# Fitting a minibinder to a thiamine pyrophosphate-binding protein

The surface that this binder covers, on a thiamine pyrophosphate-binding protein from Chloroflexota, is built mostly from helices. Glycines and alanines leave stretches of their backbone exposed, isoleucines and a tyrosine add nonpolar bulk, and charged residues lie nearby. The binder is a minibinder of 66 residues.

Target sequence: MPSDQPVATGVSSEEIVSKLKNLGVDHVICIPDSYQKTLIARLTDDPDISFMIACTEDEAIGINAGLYIGGKNPVLVIQNNGIFASINTIKAIPLDAKIPTLMFVGQFQRDPMLPIEESKSRAVRMVEPTLETWGVPYYRIETPEDIGNIELGYKLAHDTLGPVAIIIGAPTI

Starting binder sequence: GYYKLLLIVQKEMLKILEEKESLSKEEKEIIKERINRAFGVLKKEAESETLAKTAEKIKKVFMENI

Backbone model:
Amino acid sequence: MPSDQPVATGVSSEEIVSKLKNLGVDHVICIPDSYQKTLIARLTDDPDISFMIACTEDEAIGINAGLYIGGKNPVLVIQNNGIFASINTIKAIPLDAKIPTLMFVGQFQRDPMLPIEESKSRAVRMVEPTLETWGVPYYRIETPEDIGNIELGYKLAHDTLGPVAIIIGAPTI
Amino acid sequence: GYYKLLLIVQKEMLKILEEKESLSKEEKEIIKERINRAFGVLKKEAESETLAKTAEKIKKVFMENI
Repeated sequence: MPSDQPVATGVSSEEIVSKLKNLGVDHVICIPDSYQKTLIARLTDDPDISFMIACTEDEAIGINAGLYIGGKNPVLVIQNNGIFASINTIKAIPLDAKIPTLMFVGQFQRDPMLPIEESKSRAVRMVEPTLETWGVPYYRIETPEDIGNIELGYKLAHDTLGPVAIIIGAPTI
Repeated sequence: GYYKLLLIVQKEMLKILEEKESLSKEEKEIIKERINRAFGVLKKEAESETLAKTAEKIKKVFMENI
């Protein structure tokens, strides 16, 4: 029984939203992601958070940058494939223009019973090496003990004026 | 890119000016700081003196009207 436990058990969406609100996050730009379904649902229903869906990750990054410049405190919710699709925009705007950009990245198609390195999904295995190559810091969120990584990532993004990824390694609860 | 960042900034500047009567002094100061930083990047990334002068003119108009 204990040996059959998932490597990544997931984190409460309620706790994630609570952390974001305590940090002063007031906007979320989302590309739908089934891994973060419960998180997205809570964000959609929260009266203190402006939630919107964008058509592409490139667009979402631009909207996020604009909201930040306009005095708001936005974050992104996207899928792992979104990192590949938008990596040049991640460089051109958050990295080059020094825009604090916190990105919640769902590990779509990951089997949480396996370490990321052993995943059958190429996308799951490639997200972190891609971020590393482009100089984008990241933190994993796999178990409840990881919840503090949200605050660490937010602070890093704002201290460095750049992008940081929060890798959601199991479906949110 | 210079043009993508410039378009993002100009769009936000227009929205800010439209809404300025509803902004507190503190909110305006945060916005000014972020605008100044964005234009610092625009000037650094400008591929020509014409583009750099354009960015500076746009910033001055905004700062005079907020």

None of these binders was made or assayed; all structures and outcomes are computed.

At the start, the binder's first helix sets K4 against target I93, L5 against target A97, I8 against target A65 and I93, and E12 against target G66. Its second helix contributes I31, R34, I35, R37 and V41. Each round makes substitutions in the reference, meaning the best design so far, and compares the variant with it. Substitutions are always in the binder.

## Round 1: I31H/R34Y

Both positions lie in the second helix. Binder I31 rests on target G70, while binder R34 hydrogen-bonds to the backbone of target Y68 and K72 and lies against target Y68, I69 and G71.

With I31H/R34Y, predicted binding weakens sharply. No reliable pose emerges, so the new contacts are unknown. Tyrosine probably cannot reproduce arginine's hydrogen bonds, though the histidine may share the blame.

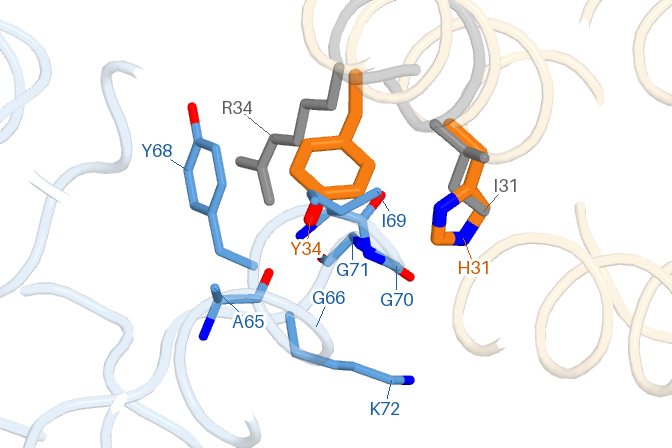
I31H/R34Y laid onto the reference pose near target Y68, I69, G70 and K72, with old side chains gray, new ones orange and target residues blue. The close-ups each come from a single predicted structure, whose polar contacts are dashed; the text follows the consensus of the predictions, so the two can differ.

## Round 2: K4R/E12D

In the first helix, binder K4 touches target I93 and binder E12 covers target G66. Both substitutions preserve charge.

It seems from the prediction that this variant binds far less strongly than the reference, and it cannot be placed with confidence. Aspartate is one methylene shorter than glutamate and may fail to reach the glycine, but the effect of K4R cannot be separated out.

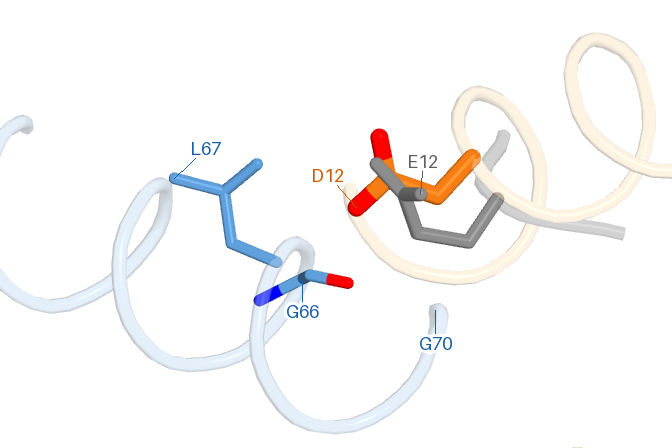
E12D beside target G66, L67 and G70.

## Round 3: I16V/E45Q

Binder I16, in the first helix, only grazes target G70. Binder E45, in the second, has no lasting contact.

The variant's affinity is estimated to be higher than that of the reference, and both substitutions are carried forward. V16 has no consistent partner, while Q45 brushes target D96. Elsewhere, binder E12 gains contact with target I69, and binder R37 hydrogen-bonds to the backbone of target K98. Removing a negative charge near an aspartate plausibly helps, although neither substitution is tested alone.

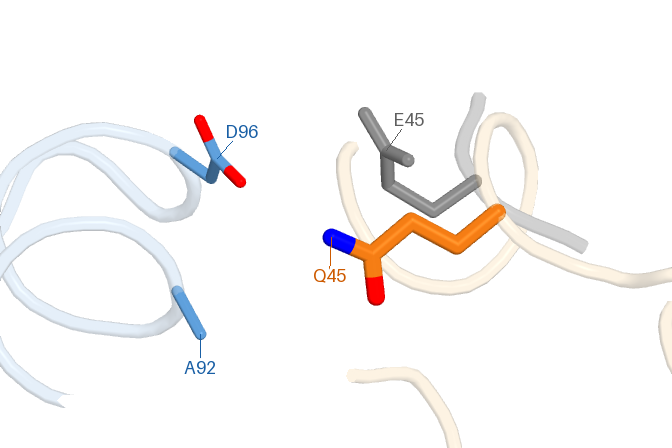
E45Q beside target A92 and D96.

## Round 4: K15F

Binder K15 sits in the first helix without engaging the target. For K15F, predicted affinity goes on the books as worsened.

The phenylalanine finds no partner either, so the contacts do not explain the loss. Trading a soluble, helix-friendly lysine for an aromatic ring may be unfavorable for the binder itself.

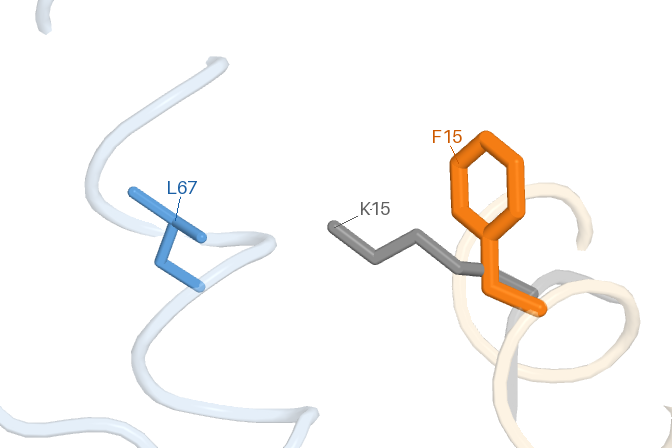
K15F with target L67.

## Round 5: R34I/V41I

Binder R34 hydrogen-bonds to the backbone of target Y68 and K72 and leans on target Y68 and I69. Two turns along the helix, binder V41 meets target A97.

Here is the computed call for R34I/V41I: binding is far down, with no dependable pose. An isoleucine side chain cannot donate hydrogen bonds, which makes position 34 the likelier cause, though extra bulk at 41 could contribute.

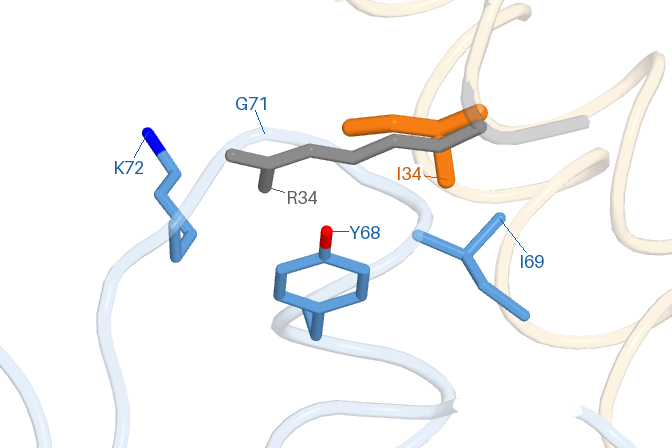
R34I laid onto the reference pose, with target Y68, I69, G71 and K72.

## Round 6: R34T

This substitution changes only the arginine that bonds to the backbone of target Y68 and K72. With R34T, modelled binding weakens greatly.

The binder has no convincing placement, and here the loss belongs to position 34 alone. Threonine can form hydrogen bonds, but it is short, uncharged and less suited to a helix. Polarity by itself appears insufficient.

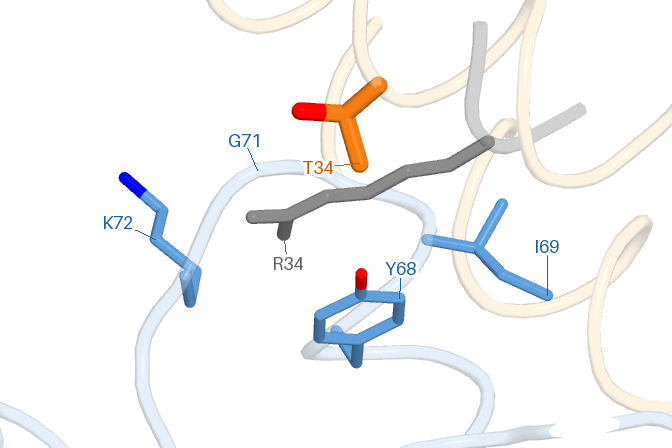
R34T with target Y68, I69, G71 and K72.

## Round 7: I35V/R37N

In the second helix, binder I35 presses on target I69. Binder R37 hydrogen-bonds to target Y68 and the backbone of target K98, and touches target L161.

It seems that I35V/R37N binds about as strongly as the reference in the prediction, so the reference stays. V35 only skims target I69, N37 has no persistent contact, and binder E12 also loses target I69. Evidently some hydrogen bonds are dispensable, perhaps because water satisfies the same groups nearly as well.

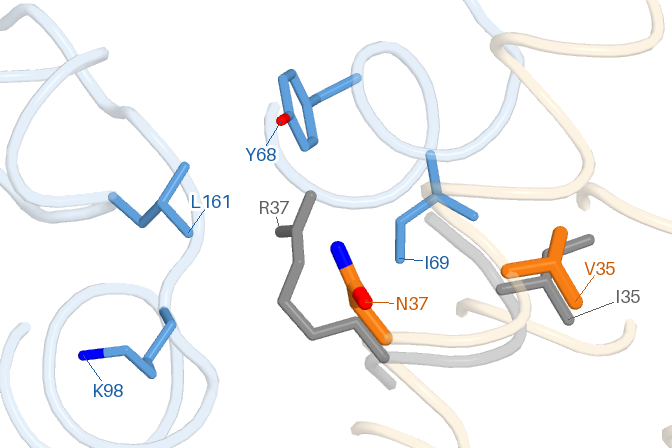
I35V/R37N with target Y68, I69, K98 and L161.

## Round 8: V9I

Binder V9, in the first helix, makes only glancing contact with target I69. The V9I variant's affinity is estimated to exceed that of the reference, and it becomes the new reference.

I9 settles against target G62 and A65, and the pose shifts. Binder L5 trades target A97 for T89, binder I8 gains target E59 and I63, and binder E12 leaves target I69 and G70. The added carbon probably fills space over the small glycine and alanine, letting the helix seat differently.

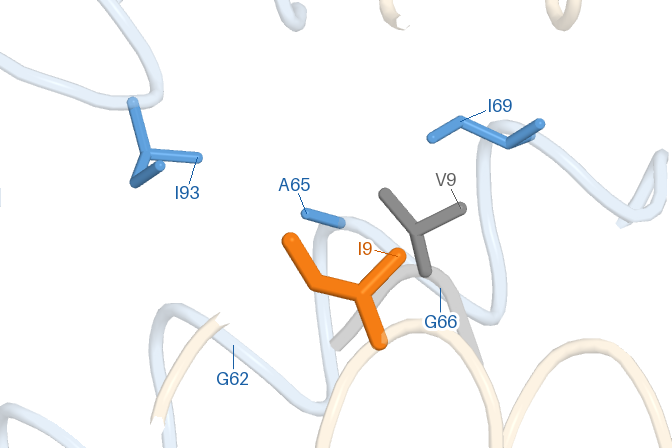
V9I, with the old binder laid onto the new pose, near target G62, A65 and I69.

## Round 9: R34Y

In the current reference, binder R34 hydrogen-bonds to the backbone of target Y68 and lies along target Y68 and I69. The entry for R34Y reads: predicted affinity much worsened.

No trustworthy pose results, showing that this substitution is damaging even without I31H. A large ring with a hydroxyl is apparently no replacement for a flexible chain with a charged, hydrogen-donating tip.

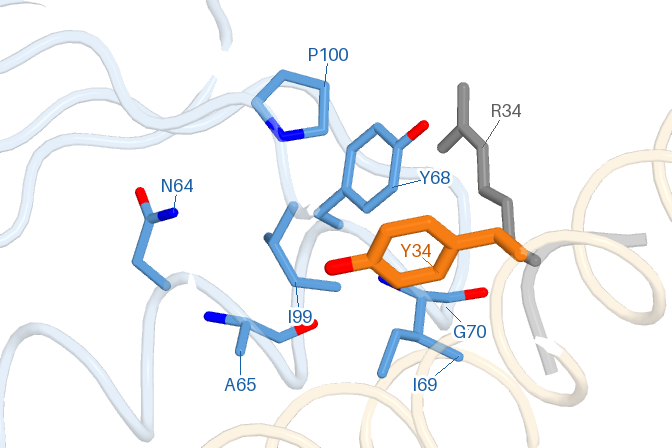
R34Y laid onto the reference pose, near target A65, Y68, I69 and I99.

## Round 10: I9L

Binder I9 sits on target G62 and A65; leucine has the same atoms, branched one carbon farther out. The predicted call for I9L is that binding is down.

L9 touches target I69 instead, and the pose moves. Binder L5 returns from target T89 to A97, binder I8 exchanges target E59 and G62 for A65, and binder K4 hydrogen-bonds to target T89. Shape seems to matter here as well as size.

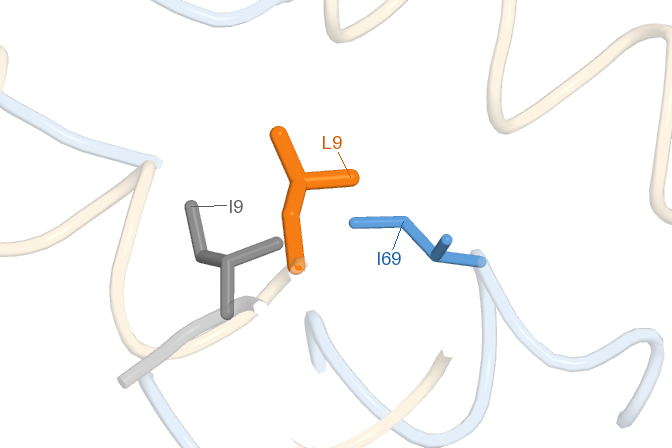
I9L near target I69, with the old binder laid onto the new pose.

## Round 11: E19L/I31L

Binder E19, late in the first helix, forms a salt bridge with target K72. Binder I31 covers target G70 and G71.

With E19L/I31L, binding is expected to weaken severely. L19 has no stable contact, and L31 keeps only target G70. Losing the charge pair and loosening the fit over the glycines could both contribute.

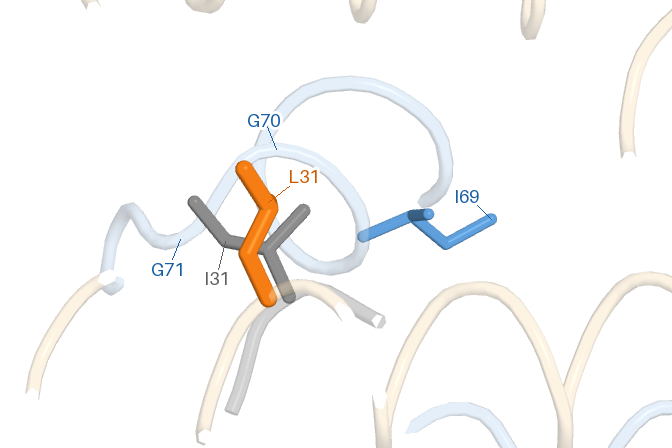
I31L with target I69, G70 and G71.

## Round 12: I9Q/R34Y

Binder I9 contacts target G62 and A65, while binder R34 holds the backbone of target Y68 and touches target I69.

In the model, this variant seems to bind far less strongly than the reference, and its placement is uncertain. R34Y alone already causes a large loss, so little can be learned about glutamine at position 9.

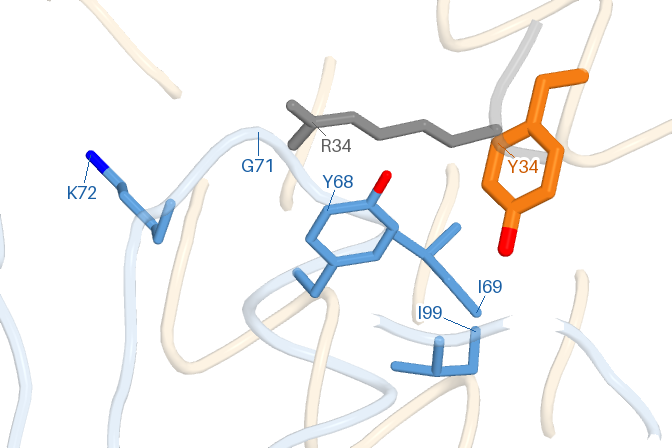
R34Y laid onto the reference pose, near target Y68, I69, K72 and I99.

## Round 13: I9L/E12D

These positions are about a helical turn apart. Binder I9 lies on target G62 and A65, and binder E12 on target I63 and G66.

The variant's affinity is estimated to be far below that of the reference, with no reliable pose. The drop exceeds that of I9L alone in round 10, which suggests that shortening residue 12 adds harm. Glutamate's methylenes may be serving as packing surface.

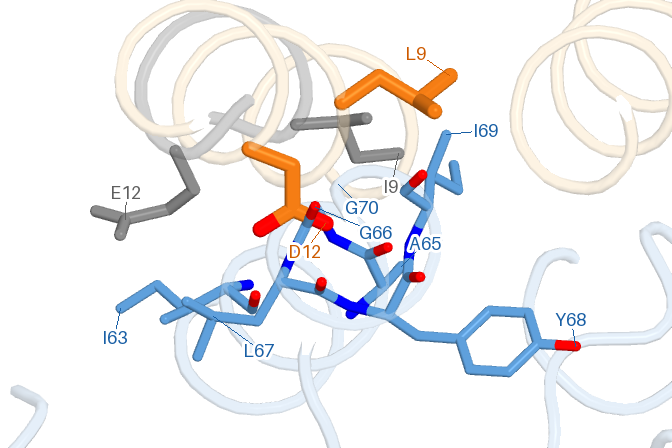
I9L/E12D laid onto the reference pose, near target I63, A65, G66 and I69.

## Round 14: Y3L/L42F

Binder Y3, early in the first helix, has no regular contact with the target. Binder L42, in the second, just reaches target I93.

For Y3L/L42F, computed affinity is noted as improved, and both substitutions are kept. L3 stays clear of the target, while F42 lies against target I93 and A97. Binder K20 also comes near the like charge of target K72. The ring probably covers the nonpolar patch better than leucine does, but Y3L may contribute too.

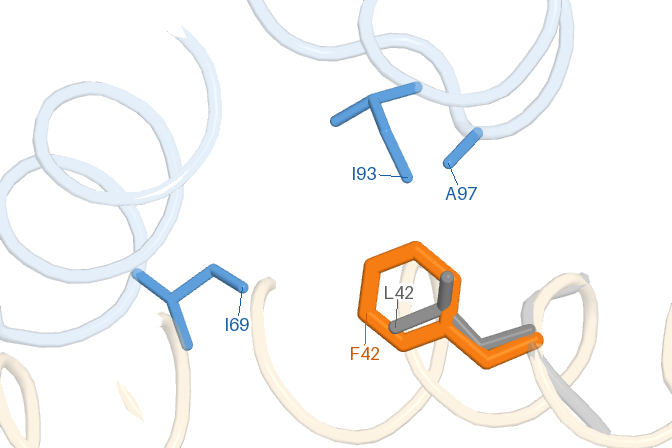
L42F with target I69, I93 and A97.

## Round 15: L14E

Binder L14 belongs to the first helix and has no sustained target contact. Here is the call for L14E: predicted binding is up, and the variant becomes the reference.

E14 does not engage the target either, so the contacts offer no explanation. Glutamate might suit a solvent-facing position better, or pair with nearby binder lysines.

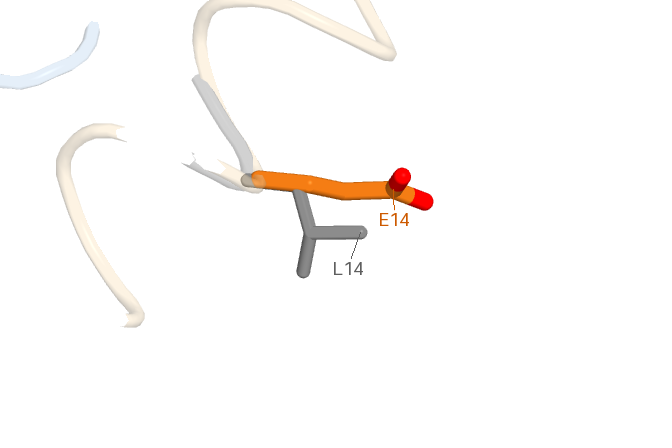
L14E, with no target residue close enough to be drawn.

## Round 16: Q45H

Binder Q45 now hydrogen-bonds to target D96 and rests against it. With Q45H, predicted binding holds steady, and the reference keeps glutamine.

H45 makes the same interactions with target D96. Both side chains can donate a hydrogen bond at similar reach, which likely makes them interchangeable here.

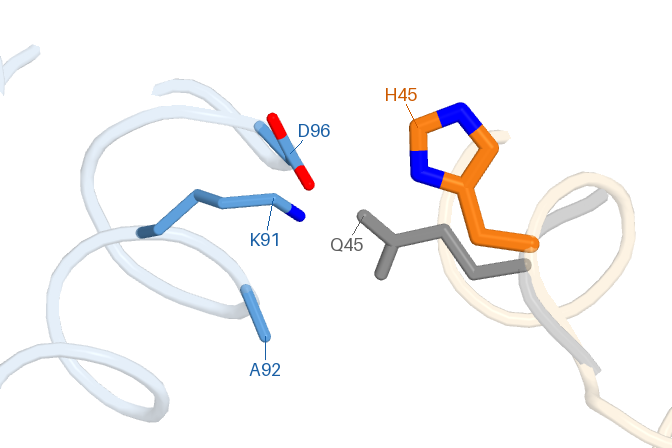
Q45H with target K91, A92 and D96.

## Round 17: A38K/F42V

In the second helix, binder A38 is tucked against target I69, and binder F42 spans target I93 and A97.

The A38K/F42V variant seems, by prediction, to bind much less strongly than the reference, and no credible pose emerges. Lysine may force bulk and charge into a tight nonpolar spot, while valine may leave the ring's space empty. Either could account for the loss.

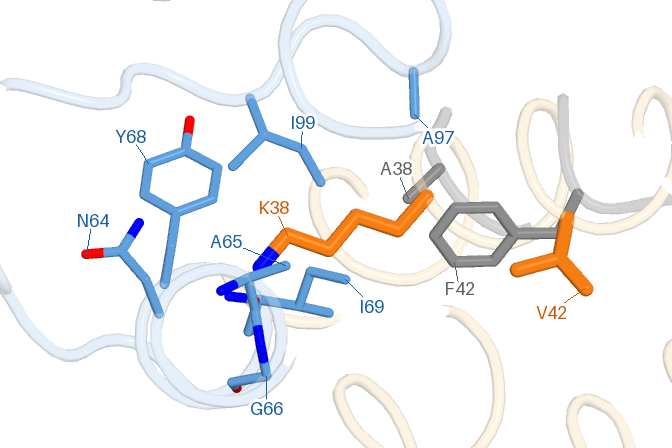
A38K/F42V laid onto the reference pose, near target A65, Y68, I69 and A97.

## Round 18: V41E/F42E

Binder V41 touches target D96 and A97, and its neighbor F42 touches target I93 and A97. This variant's affinity is estimated to be lower than that of the reference.

The binder adopts a different pose in which neither glutamate holds a contact. Negative charges are probably unwelcome on a nonpolar patch beside an aspartate, where they would shed water and face repulsion.

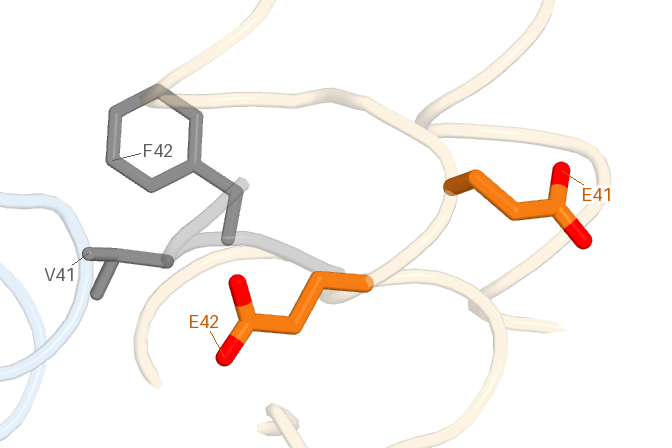
V41E/F42E, with the old binder laid onto the new pose and no target residue close enough to be drawn.

## Round 19: I9L

Binder I9 still rests on target G62 and A65, but the reference has acquired Y3L, L42F and L14E since round 10. The entry for I9L in this background: predicted affinity greatly worsened.

L9 contacts target A65 and G66. Binder F42 loses target I93, while binder E19 gains a salt bridge with target K72. In both backgrounds leucine gives up target G62, which supports the inference that isoleucine's branching fits this spot better.

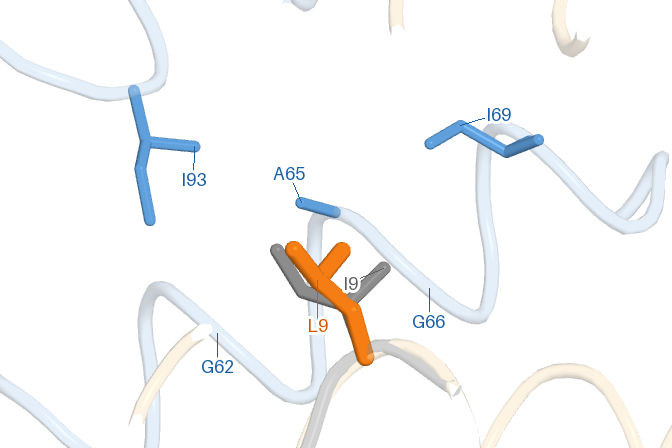
I9L with target G62, A65, G66, I69 and I93.

## The design carrying Y3L/V9I/L14E/I16V/L42F/E45Q

The best design overall is the reference established in round 15. It is predicted to bind far better than the starting design, and its interface is modelled with confidence.

Final binder sequence: GYLKLLLIIQKEMEKVLEEKESLSKEEKEIIKERINRAFGVFKKQAESETLAKTAEKIKKVFMENI

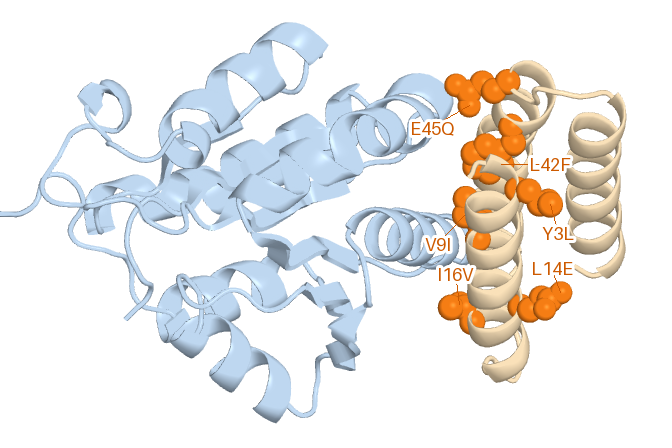
The whole final complex, with the target pale blue, the binder pale orange and side chains that differ from the start as orange spheres.

## What this target wants from a binder

Along the binder's first helix, the predictions favor close packing over target G62, A65 and G66. Isoleucine is preferred to valine or leucine at position 9, and glutamate appears better than aspartate at 12. Binder L5, I8, M13 and V16 complete this face with nonpolar side chains.

On the second helix, the clearest predicted preference is for arginine at 34, which bonds to target Y68 and lies against target I69. Every variant that replaces it fares far worse. The favored designs also keep isoleucine at 31 over target G70 and G71, a small residue at 38, and nonpolar residues at 41 and 42, with phenylalanine covering target I93 and A97, though this evidence comes from paired substitutions. At 45, either glutamine or histidine can offer target D96 a hydrogen bond, and positions 35 and 37 tolerate the smaller pair tried.

The predictions argue against charges at 38, 41 and 42, against phenylalanine at 15, and against changing binder E19 and I31 together to leucine. They also advise care with conservative swaps, since over this glycine- and alanine-rich surface the position of a single branch can change the fit.